# Swapping residues in a nanobody against a MarR-type protein

The nanobody covered a mostly helical surface of its target, an HTH marR-type domain-containing protein, where hydrophobic side chains lay among charged ones. All structures and binding effects described here were computed, not measured.

Target sequence: MMIDIEIREILEADIAFHSKFGMNFIRPEAKIMFLLKQNGPLSIKETMSFLDLSYRGFYILMRRMIEKGHVYVKADDSDGRVKRLVLAESIMDCS

Starting nanobody: QVQLQESGGGLVQAGGSLRLSCAASGNTLLTPTMGWYRQAPGKEREFVAAIKRNGNANYADSVKGRFTISRDNAKNTVYLQMNSLKPEDTAVYYCASPFRSYWGQGTQVTVSS

A model of the two together, with the target as the first chain:
Amino acid sequence: MMIDIEIREILEADIAFHSKFGMNFIRPEAKIMFLLKQNGPLSIKETMSFLDLSYRGFYILMRRMIEKGHVYVKADDSDGRVKRLVLAESIMDCS
Amino acid sequence: QVQLQESGGGLVQAGGSLRLSCAASGNTLLTPTMGWYRQAPGKEREFVAAIKRNGNANYADSVKGRFTISRDNAKNTVYLQMNSLKPEDTAVYYCASPFRSYWGQGTQVTVSS
Repeated sequence: MMIDIEIREILEADIAFHSKFGMNFIRPEAKIMFLLKQNGPLSIKETMSFLDLSYRGFYILMRRMIEKGHVYVKADDSDGRVKRLVLAESIMDCS
Repeated sequence: QVQLQESGGGLVQAGGSLRLSCAASGNTLLTPTMGWYRQAPGKEREFVAAIKRNGNANYADSVKGRFTISRDNAKNTVYLQMNSLKPEDTAVYYCASPFRSYWGQGTQVTVSS
């Protein structure tokens, strides 16, 4: 029997935890994966806005996640300068 | 739950300025990041700017240098100062928080040439 937990609830619980204790219980990698599962592809700039990482820290993390095959980068069809982070299909089927 | 309400939209000539506001109410602990998005007719909704509670901001390249996002944490309100407006800035502007889970109803900005 699978427990039905909404991604929104998980993310909001982490916000509440941080507000009360000054720390997060969700790793940044997992937060990115949850954000992409909830919202679909997101621009790099927007994704960065949801994380408490420096520009360099975010880029190192993103590169690592790409190397592990968790996410990939796709150019936006309407504006090729905009890069979007996309959750890999193998991760989306982890149930 | 968080409720978001935008205001400040309108009609403005190219080169002009507008200031948008987004007031958050309800459980405002859920507003560590607040963002502005826009949607022009026939286009997908796009990211404009976001600001964290500590004041750190990110901008889309298309608005950087012209738009400024700010927040007043005591009022739970976020602002978007839009300067040097162009016709391509014409859109409905939406406020969202924290992870695009809650949206306002939108405010129309129309920039005439």

Residues are numbered sequentially along each chain, not by an antibody scheme.

Of the nanobody's three binding loops, CDR1 lay against target Glu12, Ile15 and Phe50, while CDR2 met target Ser49, Leu51 and Asp52. CDR3 placed Phe99 among target Leu11, Ile15, Leu35 and Phe50, and paired Arg100 with target Glu46. The framework added contacts around target Lys45 and Glu46. Each mutant was made from the running best, initially this design, and compared with it.

## Leu29Phe, Leu30Lys, Thr33Ser and Ser101Phe

The mutant combining Leu29Phe, Leu30Lys, Thr33Ser and Ser101Phe ranked worse. Phe101 reached beyond target Arg8 to Leu11, Glu12 and Gln38, but Lys30 lost the leucine's contacts with target Glu12 and Ile15, and Ser33 left target Phe50. The losses may have outweighed the gain, although no single swap could be blamed.

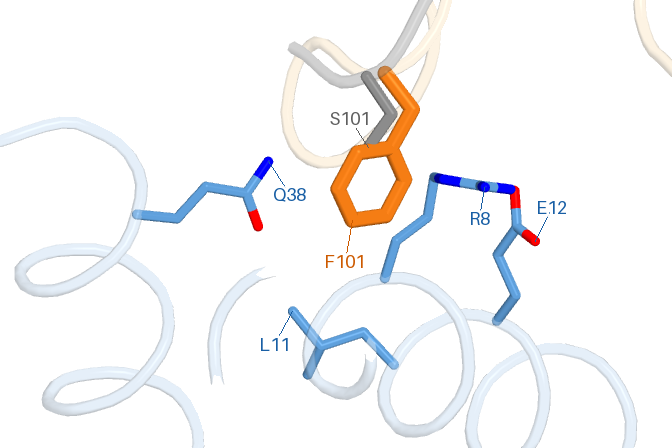
Ser101Phe beside target Arg8, Leu11, Glu12 and Gln38, with the old side chain gray, the new one orange and target residues blue. These views use one predicted model apiece and draw its polar contacts as dashes; the description keeps to bonds found in a majority of the models.

## Pro32Asn

Pro32Asn reduced predicted binding. Asparagine still touched target Ile15, as proline had, but binder Leu30 lost its contact there. A polar amide was probably a poorer neighbor for this hydrophobic side chain.

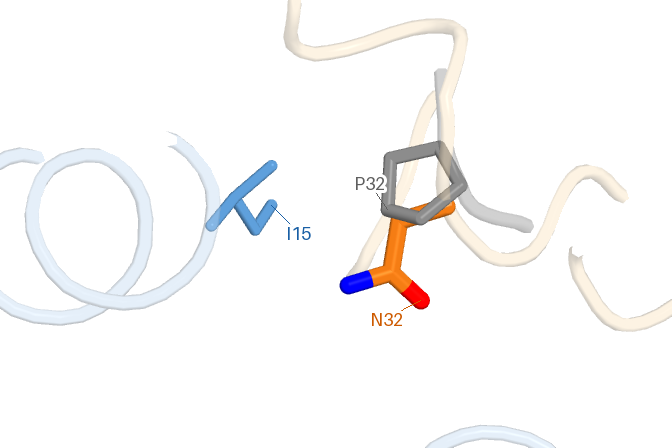
Pro32Asn beside target Ile15.

## Lys52Phe

Lys52Phe was predicted to be strongly deleterious. Lysine had formed a salt bridge with target Asp52 and a hydrogen bond to the backbone of target Leu51. The mutant could not be placed reliably, so its contacts were unknown, but a bulky, nonpolar ring plausibly fitted this polar site badly.

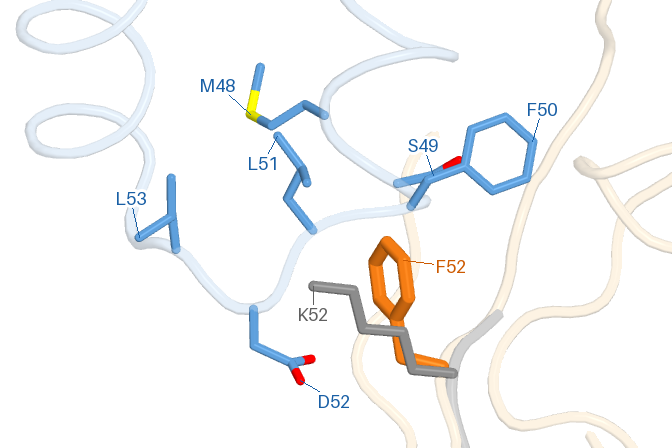
Lys52Phe laid onto the earlier pose, near target Ser49, Leu51 and Asp52.

## Tyr102Ser

With Tyr102Ser, the nanobody ranked far worse. Tyrosine had hydrogen-bonded to target Arg8 and Glu12 while resting against the latter. Serine was probably too short to do the same, though no dependable model of the complex emerged.

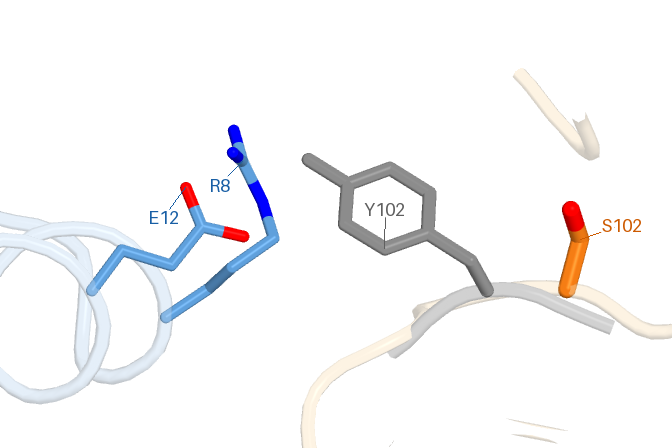
Tyr102Ser laid onto the earlier pose, near target Arg8 and Glu12.

## Leu29Glu, Lys52Ser, Phe99Tyr and Ser101Arg

Together, Leu29Glu, Lys52Ser, Phe99Tyr and Ser101Arg improved predicted binding, and all four entered the running best. Tyr99 kept the phenylalanine's hydrophobic contacts and added a hydrogen bond to target Lys31. Arg101 formed salt bridges with target Glu9 and Glu12, despite lying near the like charge of target Arg8.

Glu29 stayed at the margin of the interface, and Ser52 gave up the lysine's contacts. The new CDR3 interactions offered a plausible explanation, but neither CDR3 swap was tested alone.

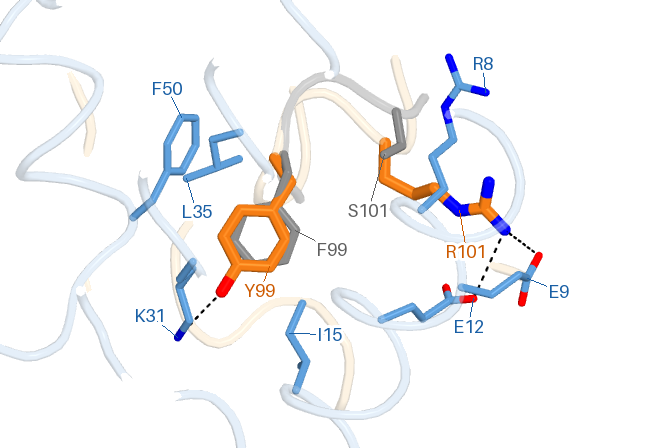
Phe99Tyr and Ser101Arg among target Arg8, Glu9, Glu12, Ile15, Lys31, Leu35 and Phe50.

## Ala50His

The Ala50His mutant was predicted to bind more weakly. Alanine had only grazed target Ser49, whereas histidine hydrogen-bonded to it and touched target Phe50. Binder Phe47 meanwhile lost its contact with that serine. Crowding was possible, but the contacts did not clearly explain the result.

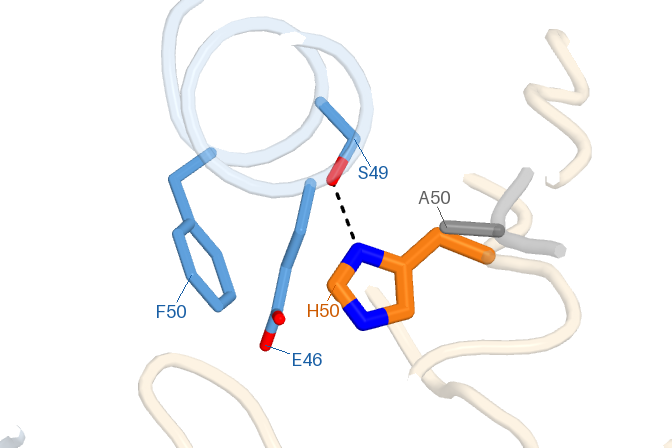
Ala50His beside target Glu46, Ser49 and Phe50.

## Leu30Val, Tyr99Asn, Arg100Phe and Tyr102Gly

Predicted binding was greatly reduced by Leu30Val, Tyr99Asn, Arg100Phe and Tyr102Gly in combination, and the binding geometry became uncertain. The swaps removed the ring on the target's hydrophobic patch, the charge paired with target Glu46 and a hydrogen-bond donor to target Glu12. Their separate costs could not be distinguished.

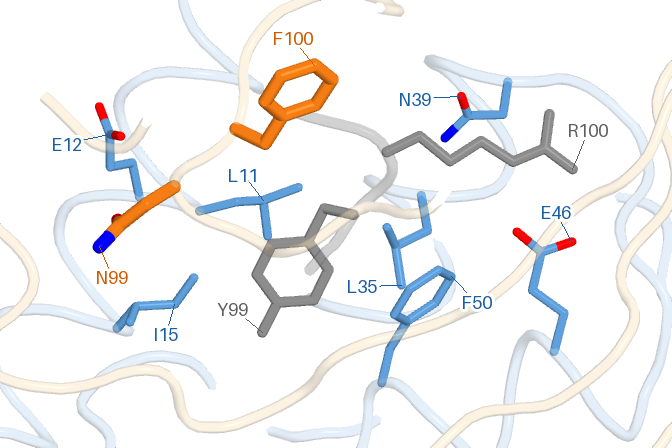
Tyr99Asn and Arg100Phe laid onto the earlier pose, near target Leu11, Ile15, Leu35, Glu46 and Phe50.

## Pro32Ile

Pro32Ile ranked better and was carried forward. Both residues touched target Ile15, and binder Arg100 now also reached target Leu42. Taken with the asparagine mutant, this suggested that position 32 favored a hydrophobic side chain, with isoleucine perhaps fitting more closely than proline.

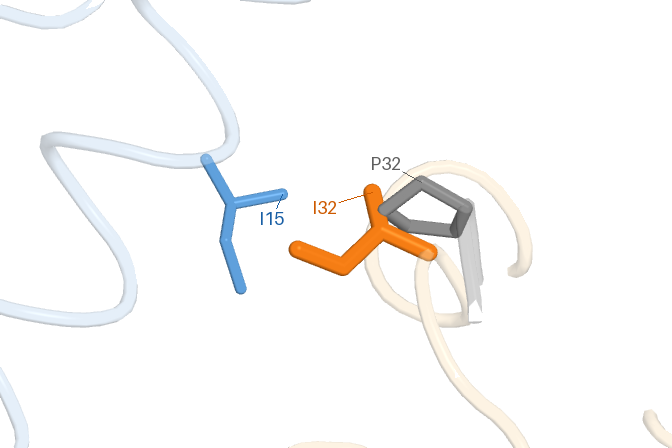
Pro32Ile beside target Ile15.

## Tyr99Arg

Tyr99Arg ranked far worse. Tyrosine had nestled among target Leu11, Ile15, Leu35 and Phe50 and hydrogen-bonded to target Lys31. No trustworthy arrangement was found for the mutant, but arginine would presumably have brought a positive charge into a hydrophobic site already bordered by a lysine.

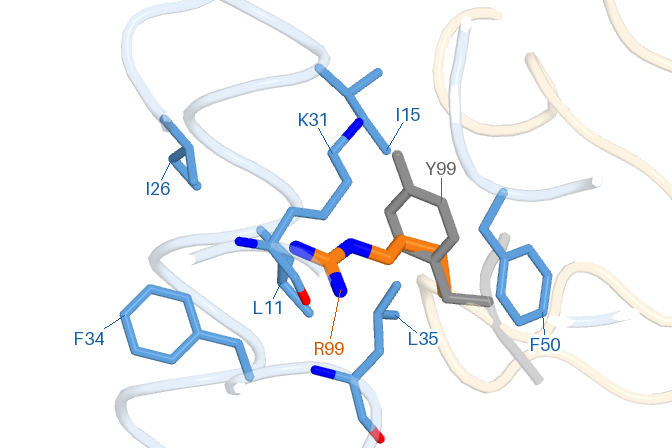
Tyr99Arg laid onto the earlier pose, near target Leu11, Ile15, Lys31, Leu35 and Phe50.

## Leu30Phe, Thr33Tyr, Tyr99Asp and Tyr102Ile

The mutant carrying Leu30Phe, Thr33Tyr, Tyr99Asp and Tyr102Ile was predicted to bind much more weakly, and its position on the target was unresolved. Binder Thr33 and Tyr102 had been making only marginal contact. Replacing the well-packed Tyr99 with a short carboxylate was a likely cost, though the other swaps may have contributed.

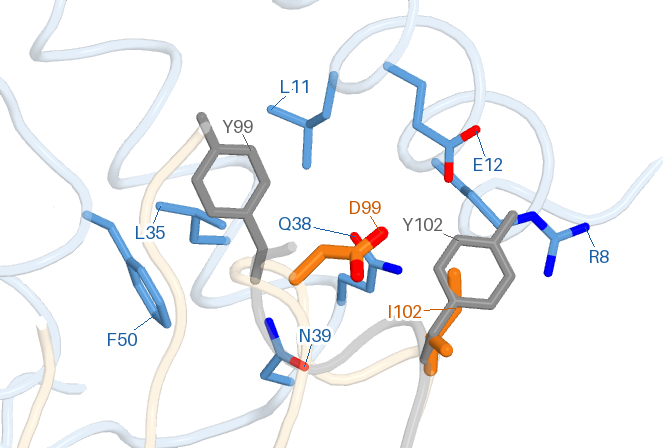
Tyr99Asp and Tyr102Ile laid onto the earlier pose, near target Arg8, Leu11, Glu12, Leu35 and Phe50.

## Leu30Gly

Leu30Gly sharply reduced predicted binding. Leucine had covered target Glu12 and Ile15, whereas glycine made no lasting contact, and binder Ile32 also came away from target Ile15. Removing the side chain may have both uncovered this surface and loosened CDR1.

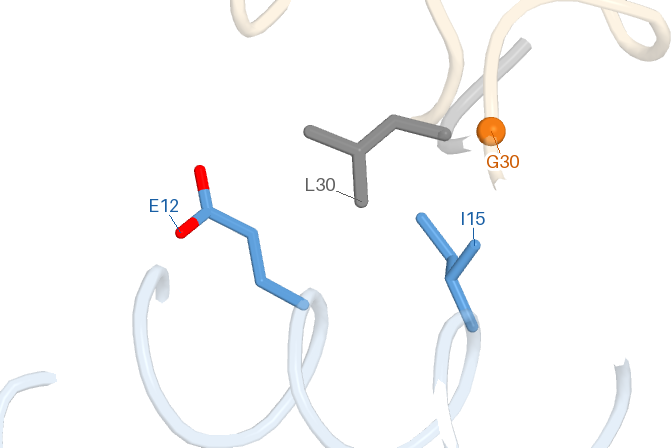
Leu30Gly beside target Glu12 and Ile15.

## Pro98Glu

Pro98Glu was predicted to be highly deleterious. Proline had rested on target Ile15, but glutamate lay against target Glu12, bringing two negative charges together. Repulsion and lost hydrophobic contact probably outweighed the hydrogen bonds gained elsewhere.

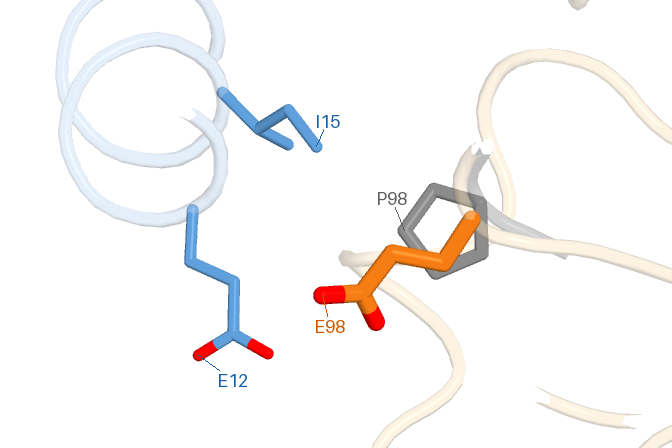
Pro98Glu beside target Glu12 and Ile15.

## Asn58Tyr

The Asn58Tyr mutant was predicted to bind more tightly and became the running best. Asparagine had touched only target Ser49. Tyrosine spread across target Met48, Ser49 and Asp52, hydrogen-bonding to that aspartate and to the backbone of target Leu53. Binder Thr33 and Ser52 gained hydrogen bonds too. A ring tipped with a hydroxyl seemed well suited to a site offering both packing surface and polar partners.

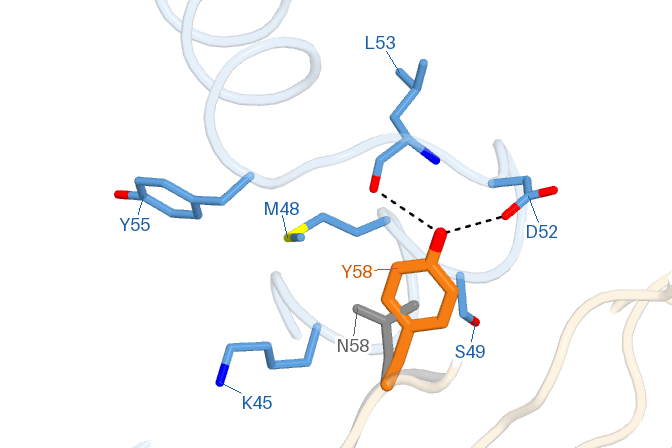
Asn58Tyr beside target Met48, Ser49, Asp52 and Leu53.

## Ser52Lys

Ser52Lys left predicted binding essentially unchanged, so serine stayed. The restored lysine touched target Ser49 and hydrogen-bonded to the backbone of target Leu51, but target Asp52 lost its hydrogen bonds from binder positions 52, 54, 56 and 58. With small gains in CDR3, the changes apparently balanced out.

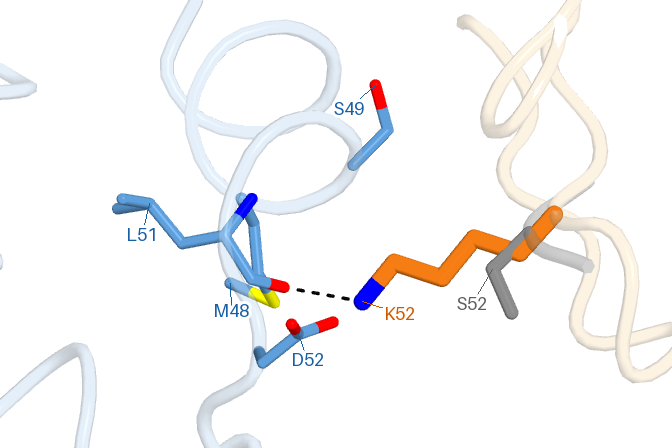
Ser52Lys beside target Met48, Ser49, Leu51 and Asp52.

## Arg100Asn

Arg100Asn ranked far worse. Arginine had touched target Asn39 and formed a salt bridge with target Glu46. Asparagine instead hydrogen-bonded to target Glu12, which lost its salt bridge with binder Arg101. One neutral hydrogen bond was probably poor compensation for two charge pairs.

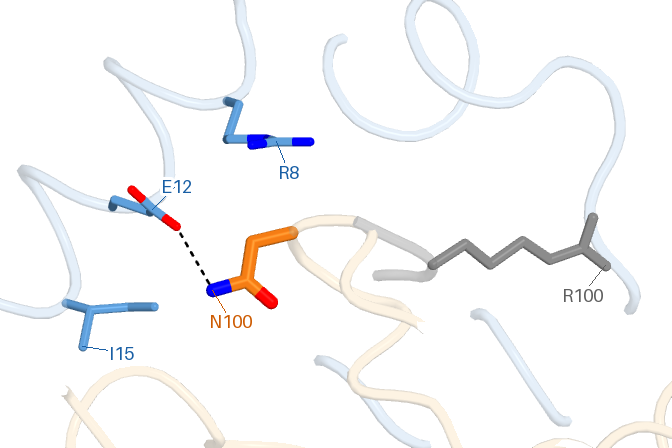
Arg100Asn near target Arg8, Glu12 and Ile15, with the old binder laid onto the new pose.

## Pro98Asp

Predicted binding was reduced by Pro98Asp. Aspartate gave up the proline's contact with target Ile15 and merely brushed target Arg8, while binder Leu30 lost contact with target Glu12. The penalty was smaller than with glutamate, perhaps because the shorter acid did not press against target Glu12.

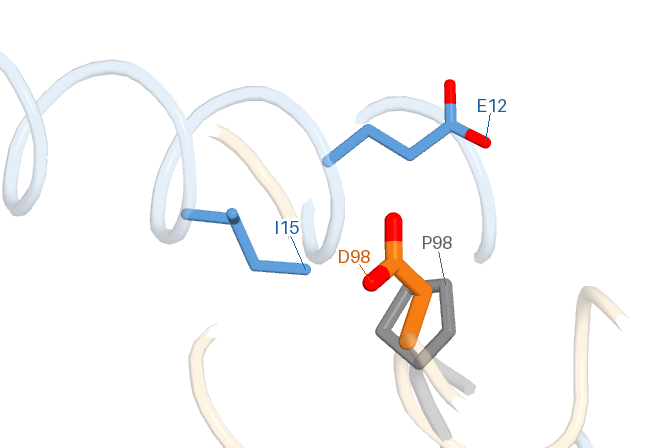
Pro98Asp beside target Glu12 and Ile15.

## Leu30Ser

With Leu30Ser, the nanobody was predicted to bind far more weakly. Serine lost target Glu12 and scarcely reached target Ile15, from which binder Ile32 again withdrew. The resemblance to the glycine mutant suggested that leucine's hydrophobic bulk supported the neighboring contact as well as its own.

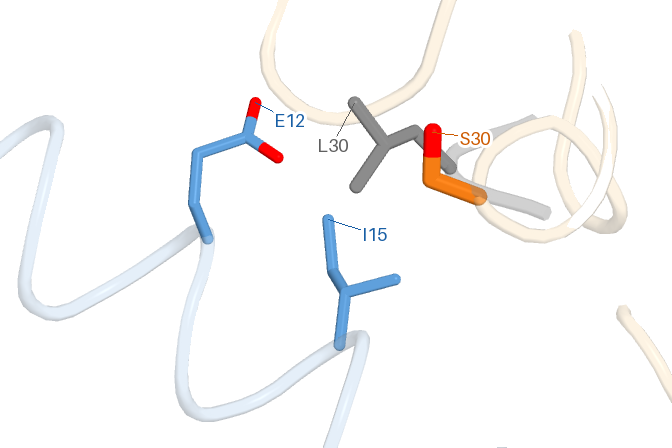
Leu30Ser beside target Glu12 and Ile15.

## Leu30Phe, Asn54Lys, Tyr58Ser and Arg100Pro

The combination of Leu30Phe, Asn54Lys, Tyr58Ser and Arg100Pro ranked far worse, and the nanobody shifted on the target. Phe30 kept the leucine's partners, and Lys54 formed a salt bridge with target Asp52. However, Ser58 lost the tyrosine's reach to target Met48, Asp52 and Leu53, and Pro100 could not pair with target Glu46. These losses plausibly dominated, though the shift made individual effects hard to assign.

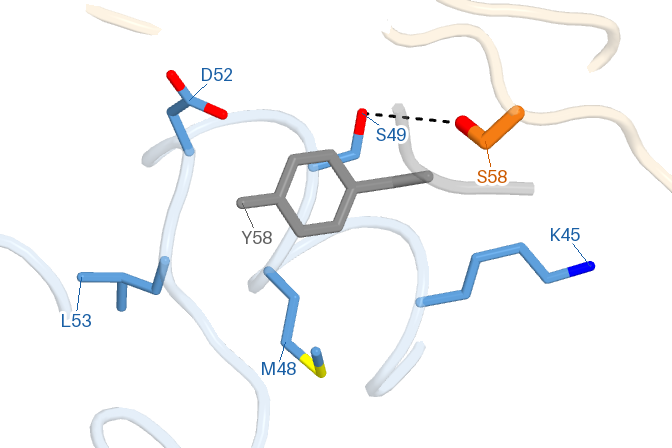
Tyr58Ser beside target Lys45, Met48, Ser49, Asp52 and Leu53.

## Pro98Leu

Pro98Leu was predicted to be deleterious. Leucine settled against target Glu12 instead of Ile15, and that glutamate lost its contact with binder Leu30 and its salt bridge with binder Arg101. Since a hydrophobic replacement and two acidic ones all ranked worse, proline's compact shape or backbone constraint probably mattered.

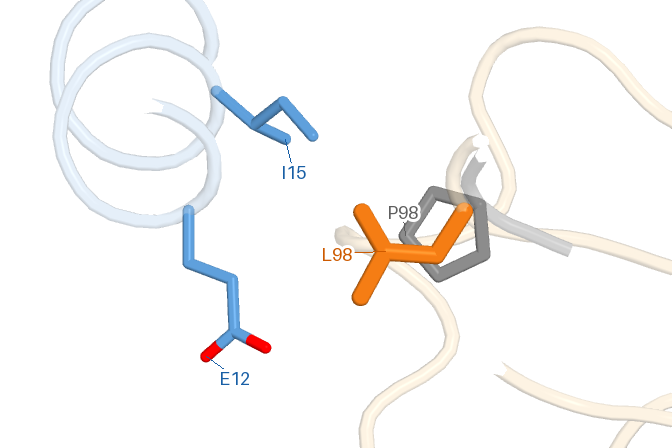
Pro98Leu beside target Glu12 and Ile15.

## The final design and what the target favors

The Asn58Tyr mutant was the overall best and ranked far better than the start, with a confidently predicted interface. It carried Leu29Glu, Pro32Ile, Lys52Ser, Asn58Tyr, Phe99Tyr and Ser101Arg.

Final nanobody: QVQLQESGGGLVQAGGSLRLSCAASGNTELTITMGWYRQAPGKEREFVAAISRNGNAYYADSVKGRFTISRDNAKNTVYLQMNSLKPEDTAVYYCASPYRRYWGQGTQVTVSS

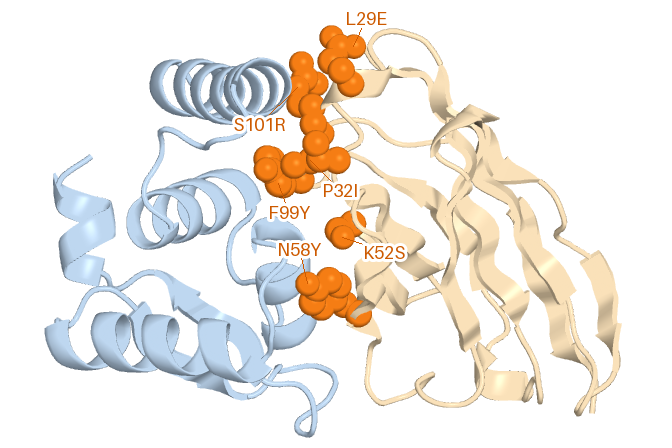
The whole final complex, with the target pale blue, the binder pale orange and side chains that differ from the start as orange spheres.

The predictions favored hydrophobic cover for target Ile15, supplied by binder Leu30, Ile32 and Pro98, and an aromatic ring at binder position 99 among target Leu11, Leu35 and Phe50. They also favored binder Arg100 opposite target Glu46 and binder Tyr58 along target Met48, Ser49 and Asp52. Binder Arg101, paired with target Glu12, and the hydroxyl of binder Tyr99 appeared helpful, but were supported only as part of a group. Binder position 52 accepted either serine or lysine.

The predictions disfavored small residues at binder position 30, asparagine at 32 or 100, histidine at 50, phenylalanine at 52, charge at 99, and every replacement tried for Pro98, especially glutamate. Shrinking binder Tyr102 was costly in the starting design, although its contacts later faded. Across the series, a new contact was most promising when it left the hydrophobic cluster and the CDR3 salt bridges intact.